Side-chain changes in a minibinder against a DUF2513 protein

The target is a DUF2513 domain-containing protein from Chromobacterium.

Target sequence: MRRSKTVIKAMLQGIVKADGGNEKEVRTFIAEKTGAGTEEQDFHFALLEEAGFLSSRADGGPMRLAMGVTYTLTWKGHDLLDDLEASPLF

Starting minibinder: HPRLTPEEAERYLAMFDATWSRAVAELEAEIERLEPDDDAKRLILRKRTRIALKMYVAGMDALVEYGGISPEEGRRRKDAARAEAGRLLERLR

The two are predicted to dock like this:
Amino acid sequence: MRRSKTVIKAMLQGIVKADGGNEKEVRTFIAEKTGAGTEEQDFHFALLEEAGFLSSRADGGPMRLAMGVTYTLTWKGHDLLDDLEASPLF
Amino acid sequence: HPRLTPEEAERYLAMFDATWSRAVAELEAEIERLEPDDDAKRLILRKRTRIALKMYVAGMDALVEYGGISPEEGRRRKDAARAEAGRLLERLR
């Protein structure tokens, strides 16, 4: 599986837009924007986190039993998004 | 936030343990099917392992915060899960 700038851009945009980076909101945005399926999204989340462009945090509490993931961009992640937005190639 | 009753704490703990055990079992099955040169799948499985661990750790921290288990019990459970995740990640190098 190869990295896609279109998916990467949508992923970084979705994290910023979600205001707290809720994983479900981010994944919905990516799917709507690019049509990327679950496995392709999983690959890019893993790639970008290992490369240091985003970080994940588990959140949830016993009262809600809701266990989710929240993403944030690192400084490098913001720089990458800025670069991708400056280049209008999908 | 209200403190948990012993019954609530036991129920939540059982849920976190079951979720963790299922995630580990699924990861082990995927690792057994992993082709040696499938780097993309290996990367995905490493992330799934780390996320499953983070979720369990967050669950234990919440149980400690709301009085469902002691800080010492929480630490012990987190350390055991970290050790298990470490063994999975070593197989995924």

All structures and binding outcomes below were computed, and none was measured.

Round 1 made the change K54→L in the starting design, the initial parent sequence. On the binder's second helix, K54 formed a salt bridge with target E49 and hydrogen bonds with target S56. The variant was predicted to bind far worse and was dropped. It had no reliable pose, and leucine probably failed to compensate for the polar contacts it removed.

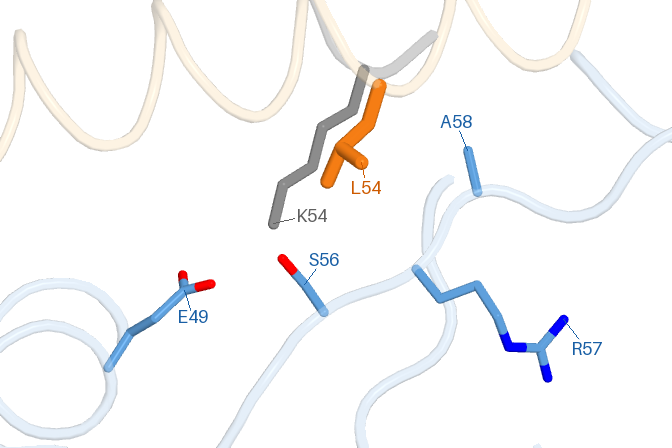
K54→L (old side chain gray, new orange) beside target E49, S56, R57 and A58 (blue). Here and below, any dashes link polar atoms that lie close in one sampled model; only those that persist from model to model count as bonds in the text.

Round 2 combined A40→E/Y56→F on the same helix. Binder A40 rested on target F43, while binder Y56 had no consistent contact. Predicted affinity decreased sharply, and the pair was discarded. No dependable complex emerged. A carboxylate may sit poorly against an aromatic ring, but neither change was tested alone.

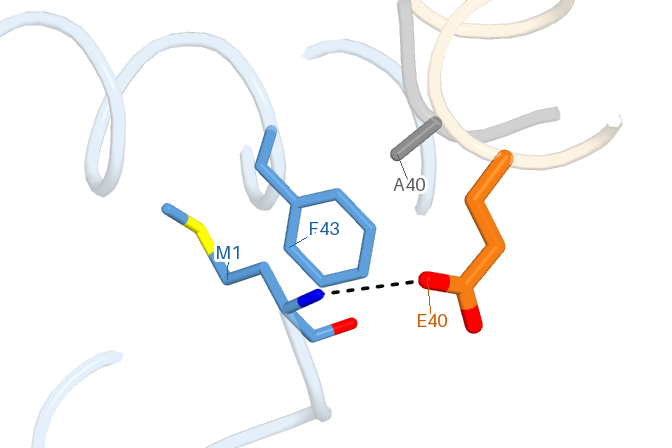
A40→E with target M1 and F43.

Round 3 tried L43→A, where the binder's leucine lay against F43, A46, L47 and E50 of a target helix. The variant was predicted to bind much more weakly and was not kept. Its placement was uncertain, and alanine was likely too small to cover this largely hydrophobic patch.

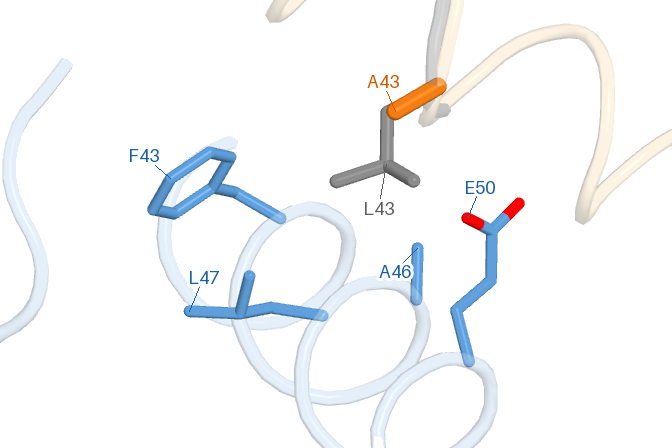
L43→A, overlaid on the parent pose, with target F43, A46, L47 and E50.

Round 4 returned to the lysine bonded to target E49 and S56, with K54→H. Predicted binding was greatly reduced, so lysine stayed. The model found no convincing pose. Histidine is shorter and mostly uncharged, and presumably neither reproduced those bonds nor supplied a useful alternative.

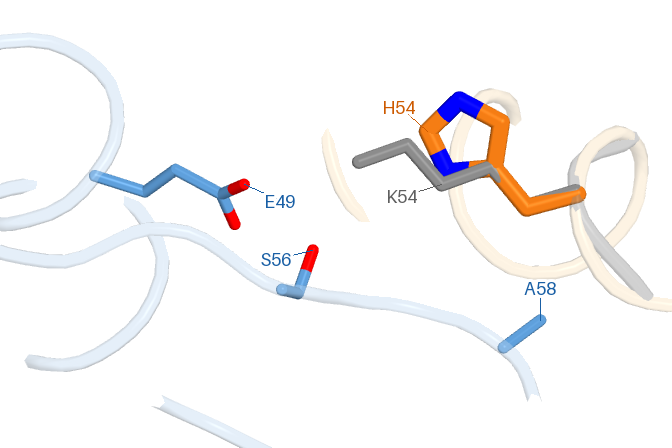
K54→H, overlaid on the parent pose, with target E49, S56 and A58.

Round 5 paired R46→Y/M55→S. Binder R46 formed a salt bridge with target E50, and binder M55 touched target A58, M67 and G68. The pair was expected to hurt badly and was set aside. No pose could be trusted. Either the lost charge or the much shorter side chain at 55 could have been responsible.

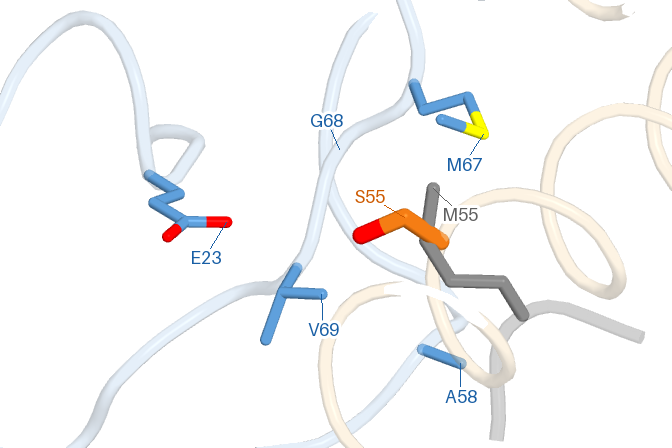
M55→S with target A58, M67, G68 and V69.

Round 6 introduced G59→Q farther along the second helix, where glycine had no steady partner on the target. Predicted affinity increased greatly, and this variant became the parent sequence. Q59 leaned on target A66 and hydrogen-bonded to its backbone. Binder Y66 also gained a hydrogen bond to the backbone of target M63 and contact with target L65. Glutamine's amide suits the exposed backbone of a loop, and replacing a flexible glycine may also have steadied the binder's helix.

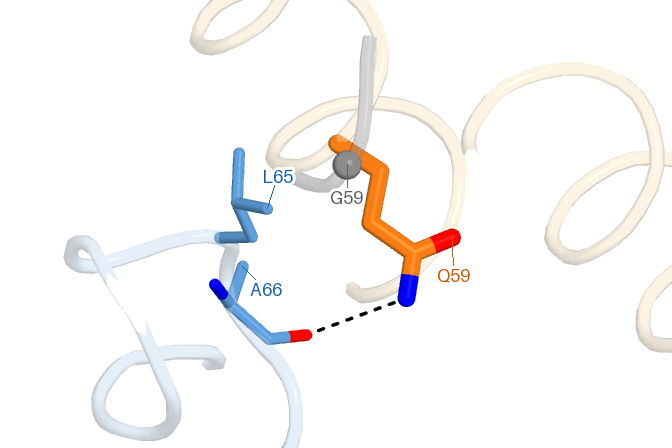
G59→Q with target L65 and A66.

Round 7 tested P2→Y/L43→W. Binder P2, in a loop, only grazed target M63, whereas L43 covered the patch around target F43. The variant was predicted to bind far worse than the new parent sequence and was rejected. It gave no credible pose. Tryptophan may have been too bulky for the patch, although the tyrosine could have contributed.

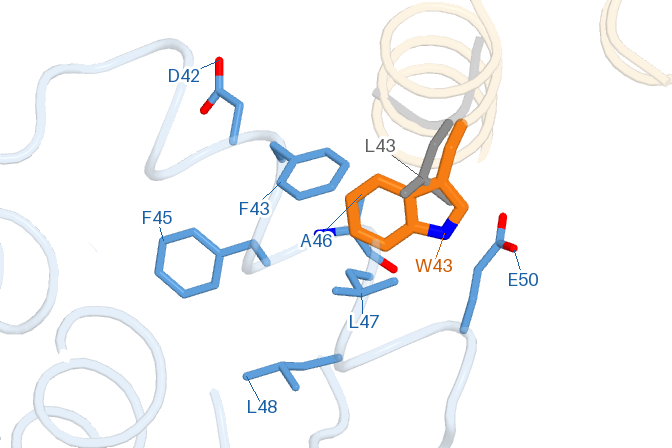
L43→W, overlaid on the parent pose, with target F43, A46, L47 and E50.

Round 8 made A58→M/Y66→M. The binder's A58 brushed the target's A58 and A66, while binder Y66 lay against target M63 and L65 and bonded to the M63 backbone. Predicted binding fell steeply, and the parent sequence stood. The complex was poorly defined. Methionine lacks tyrosine's ring and hydroxyl, and the larger residue at 58 may also have crowded the target.

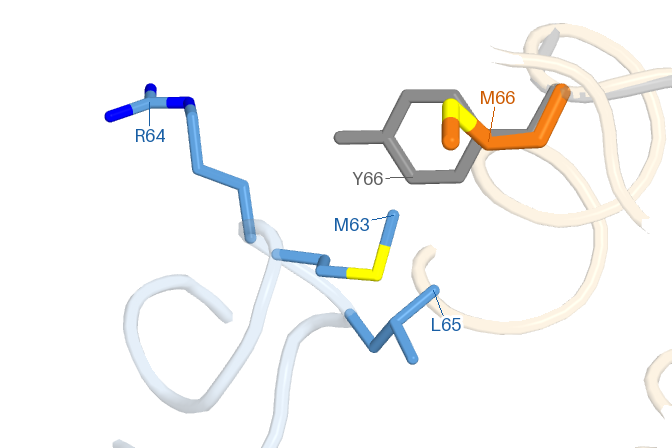
Y66→M, overlaid on the parent pose, with target M63, R64 and L65.

Round 9 applied L43→T/R46→L to the binder residues that covered the target's F43 patch and paired with its E50. The variant was predicted to bind much more weakly and was abandoned. No reliable pose remained. Threonine offers less hydrophobic surface and leucine cannot form a salt bridge, so both losses plausibly mattered.

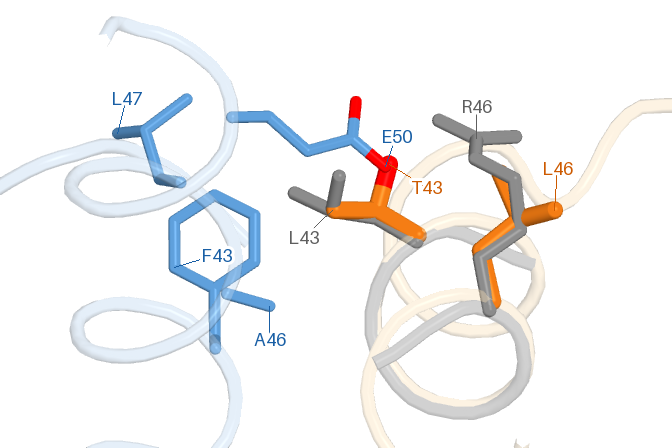
L43→T/R46→L, overlaid on the parent pose, with target F43, A46, L47 and E50.

Round 10 tried K47→S/I51→H. Binder K47 lay along target F45, A46 and Y71, with a salt bridge to E49 and a hydrogen bond to Y71. Binder I51 touched target V69. Predicted affinity decreased, and neither change was retained. S47 reached only target A46, while H51 hydrogen-bonded to target E49 and S56 and rested on Y71. Binder Y66 lost its contact with target L65. The new hydrogen bonds apparently did not repay what was lost.

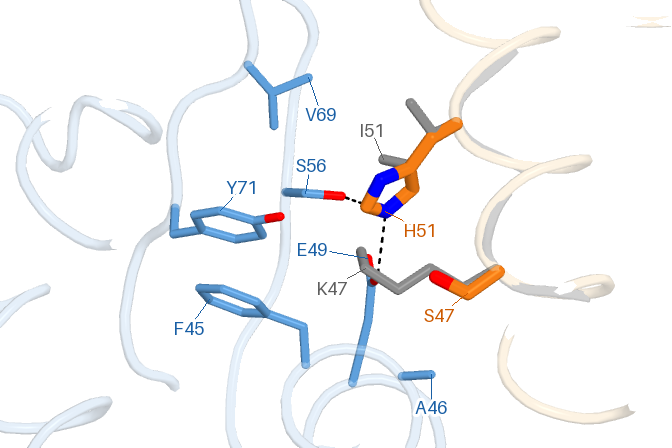
K47→S/I51→H with target F45, A46, E49, S56, V69 and Y71.

Round 11 combined R46→K/I51→F, at the binder positions facing target E50 and V69 respectively. The pair was expected to hurt severely and was dropped. The model could not place the binder with confidence. Although charge and hydrophobicity were preserved, lysine's shorter reach or phenylalanine's bulk may have spoiled the fit.

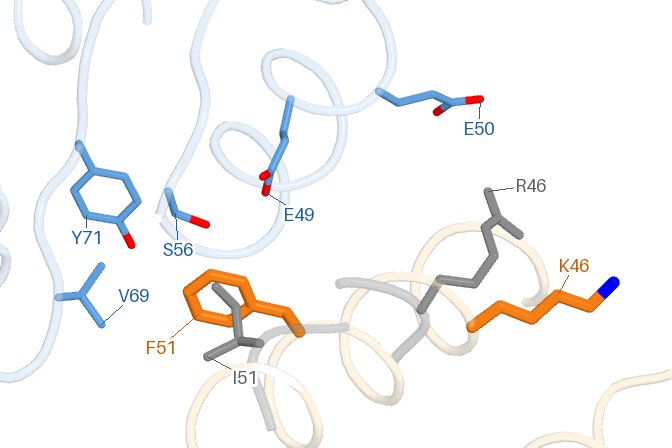
R46→K/I51→F with target E49, E50, S56, V69 and Y71.

Round 12 reversed a charge with K54→E, at the lysine that bonded to target E49 and S56. Predicted binding was much reduced, and the change was discarded. E54 lay against target R57 and A58 without forming a salt bridge. Bringing another carboxylate near target E49 probably replaced attraction with repulsion.

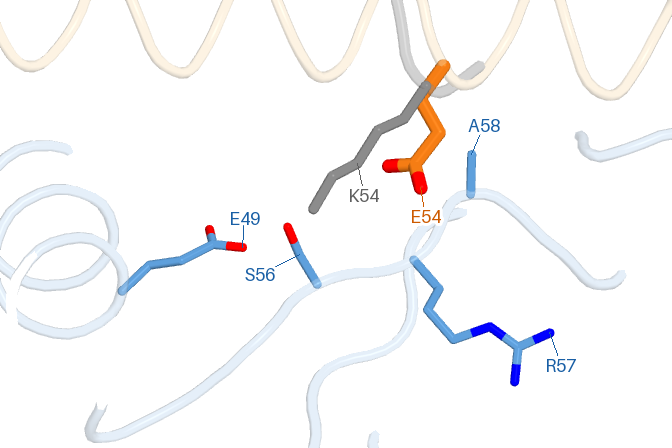
K54→E with target E49, S56, R57 and A58.

Round 13 made Q59→V/Y66→L, replacing the binder residues that hydrogen-bonded to the backbone of target A66 and M63. The variant was predicted to bind far worse and was not carried forward. Its pose was unreliable. Neither new side chain can form a hydrogen bond, which suggests that this loop needs more than hydrophobic contact.

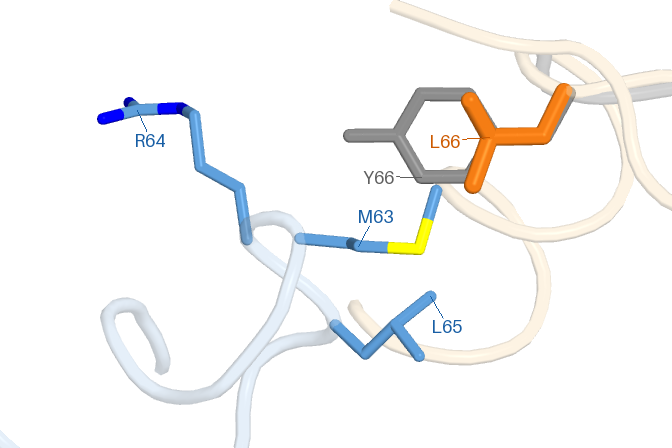
Y66→L, overlaid on the parent pose, with target M63, R64 and L65.

Round 14 tested L43→A/K54→A, trimming the leucine on the target's F43 patch and the lysine at its E49 and S56. Predicted affinity dropped sharply, leaving the parent sequence in place. No convincing complex formed. L43→A alone had been very costly in round 3, so this said little about alanine at 54.

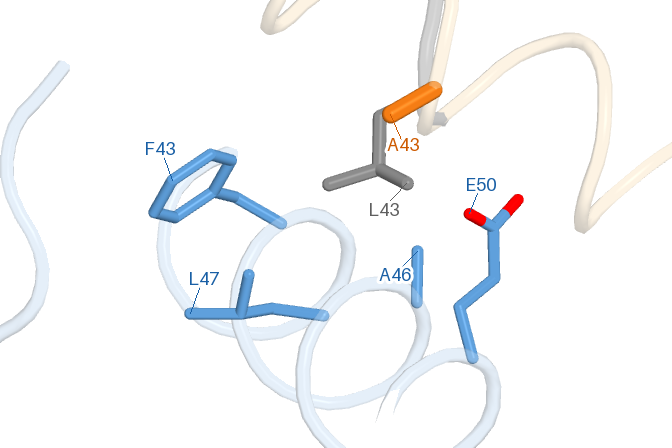
L43→A, overlaid on the parent pose, with target F43, A46, L47 and E50.

Round 15 paired M15→Y/I44→V. M15, on the binder's first helix, skimmed target M67, and binder I44 sat against target D42 and F43. Predicted binding was essentially unchanged, and the parent sequence was kept. Both replacements made the same contacts as their predecessors. Position 15 seemed peripheral, and valine apparently preserved enough of isoleucine's branched shape.

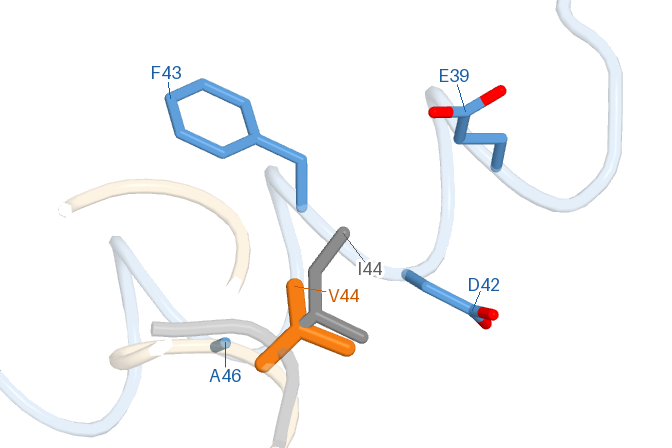
I44→V with target E39, D42, F43 and A46.

Round 16 introduced K47→L, at the lysine that lay along target F45, A46 and Y71 and bonded to E49 and Y71. The variant was predicted to bind more tightly and became the parent sequence. L47 nestled against target D42, F45 and A46. Binder I44 now reached target E39, while binder R50 gained a salt bridge to target E49 and packed against E50. Leucine probably suited the nonpolar F45 and A46, which serine would have covered poorly, while R50 took over the charge pairing.

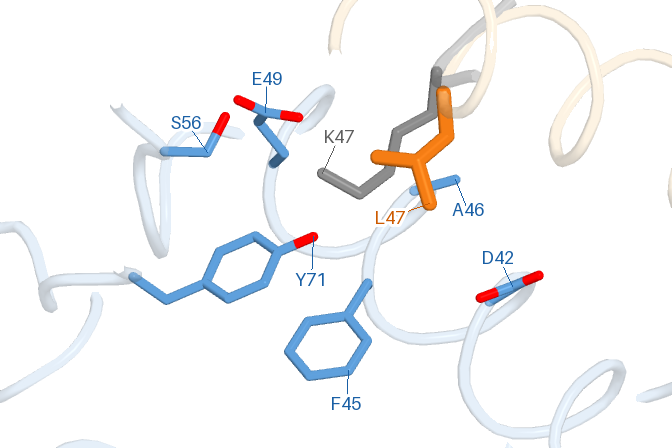
K47→L with target D42, F45, A46, E49 and Y71.

Round 17 tried I44→Y/R50→H. Binder I44 touched target E39, D42 and F43, and binder R50 bridged target E49 and E50. Predicted binding was greatly reduced, and the pair was rejected. There was no trustworthy pose. Histidine was unlikely to hold both glutamates, and tyrosine may have been too large at 44.

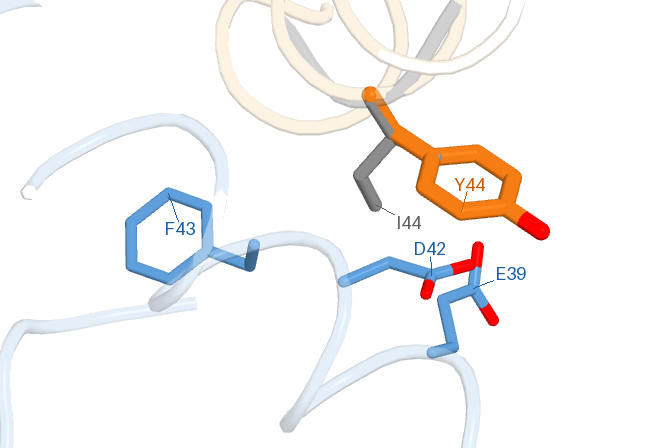
I44→Y, overlaid on the parent pose, with target E39, D42 and F43.

Round 18 made K41→N, where the binder's lysine formed a salt bridge with target E39. Predicted affinity decreased, so K41 stayed. Asparagine hardly reached E39. Binder I44 also lost contact with that residue, and binder L47 and R48 lost their contact and salt bridge, respectively, with target D42. The lysine may have anchored this end of the helix for its neighbors.

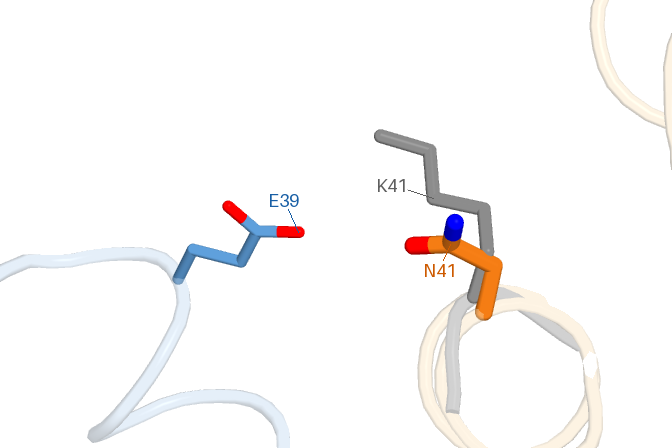
K41→N with target E39.

Round 19 combined K54→I/M55→K. Binder K54 bonded to target E49 and S56, and binder M55 touched target A58, M67 and G68. The variant was predicted to bind better and was adopted. I54 lay against S56 and R57 on a target strand, while K55 touched only target G68. With binder R50 now pairing with target E49, the charge at 54 may have become dispensable. The contacts do not fully explain the gain, and neither change can be credited alone.

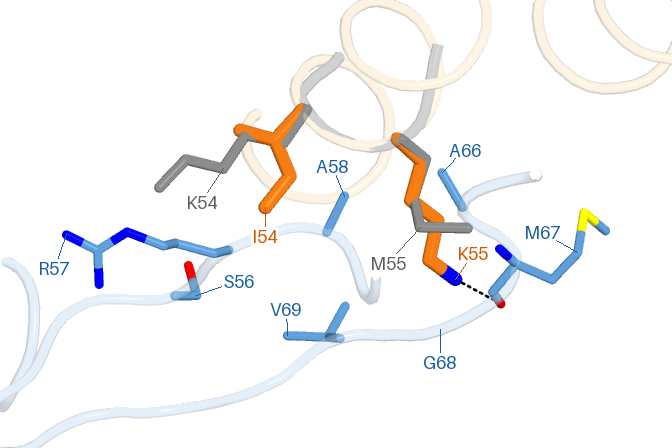
K54→I/M55→K with target S56, R57, A58, M67 and G68.

The best design carried K47→L/K54→I/M55→K/G59→Q. It had a confidently modelled interface and was predicted to bind far better than the starting design.

Final sequence: HPRLTPEEAERYLAMFDATWSRAVAELEAEIERLEPDDDAKRLILRLRTRIALIKYVAQMDALVEYGGISPEEGRRRKDAARAEAGRLLERLR

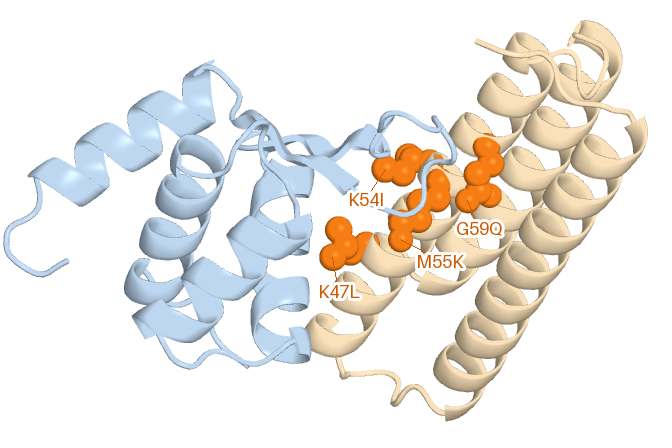
The final complex, with the target pale blue, the binder pale orange and the changed side chains as orange spheres.

Against this target, the predictions favor a binder helix with medium-sized aliphatic side chains along its center. Leucines at binder 43 and 47 cover target F43, F45, A46 and L47, with isoleucine or valine at 44 and isoleucine at 51 facing target V69. Long, positively charged side chains flank them: binder K41 pairs with target E39, R48 with D42, R46 with E50, and R50 with both E49 and E50. At the target's loop, the predictions favor backbone hydrogen bonds from binder Q59 and Y66, while binder Y12 and F16 rest on target L65.

They argue against shrinking binder L43, removing the charge at 41 or placing an acid at 54. Larger aromatics at 43, 44 and 51 also fared badly, though always alongside another change. Position 54 appears to depend on its surroundings: replacing its lysine was favored only with isoleucine, together with K55, once R50 had paired with target E49.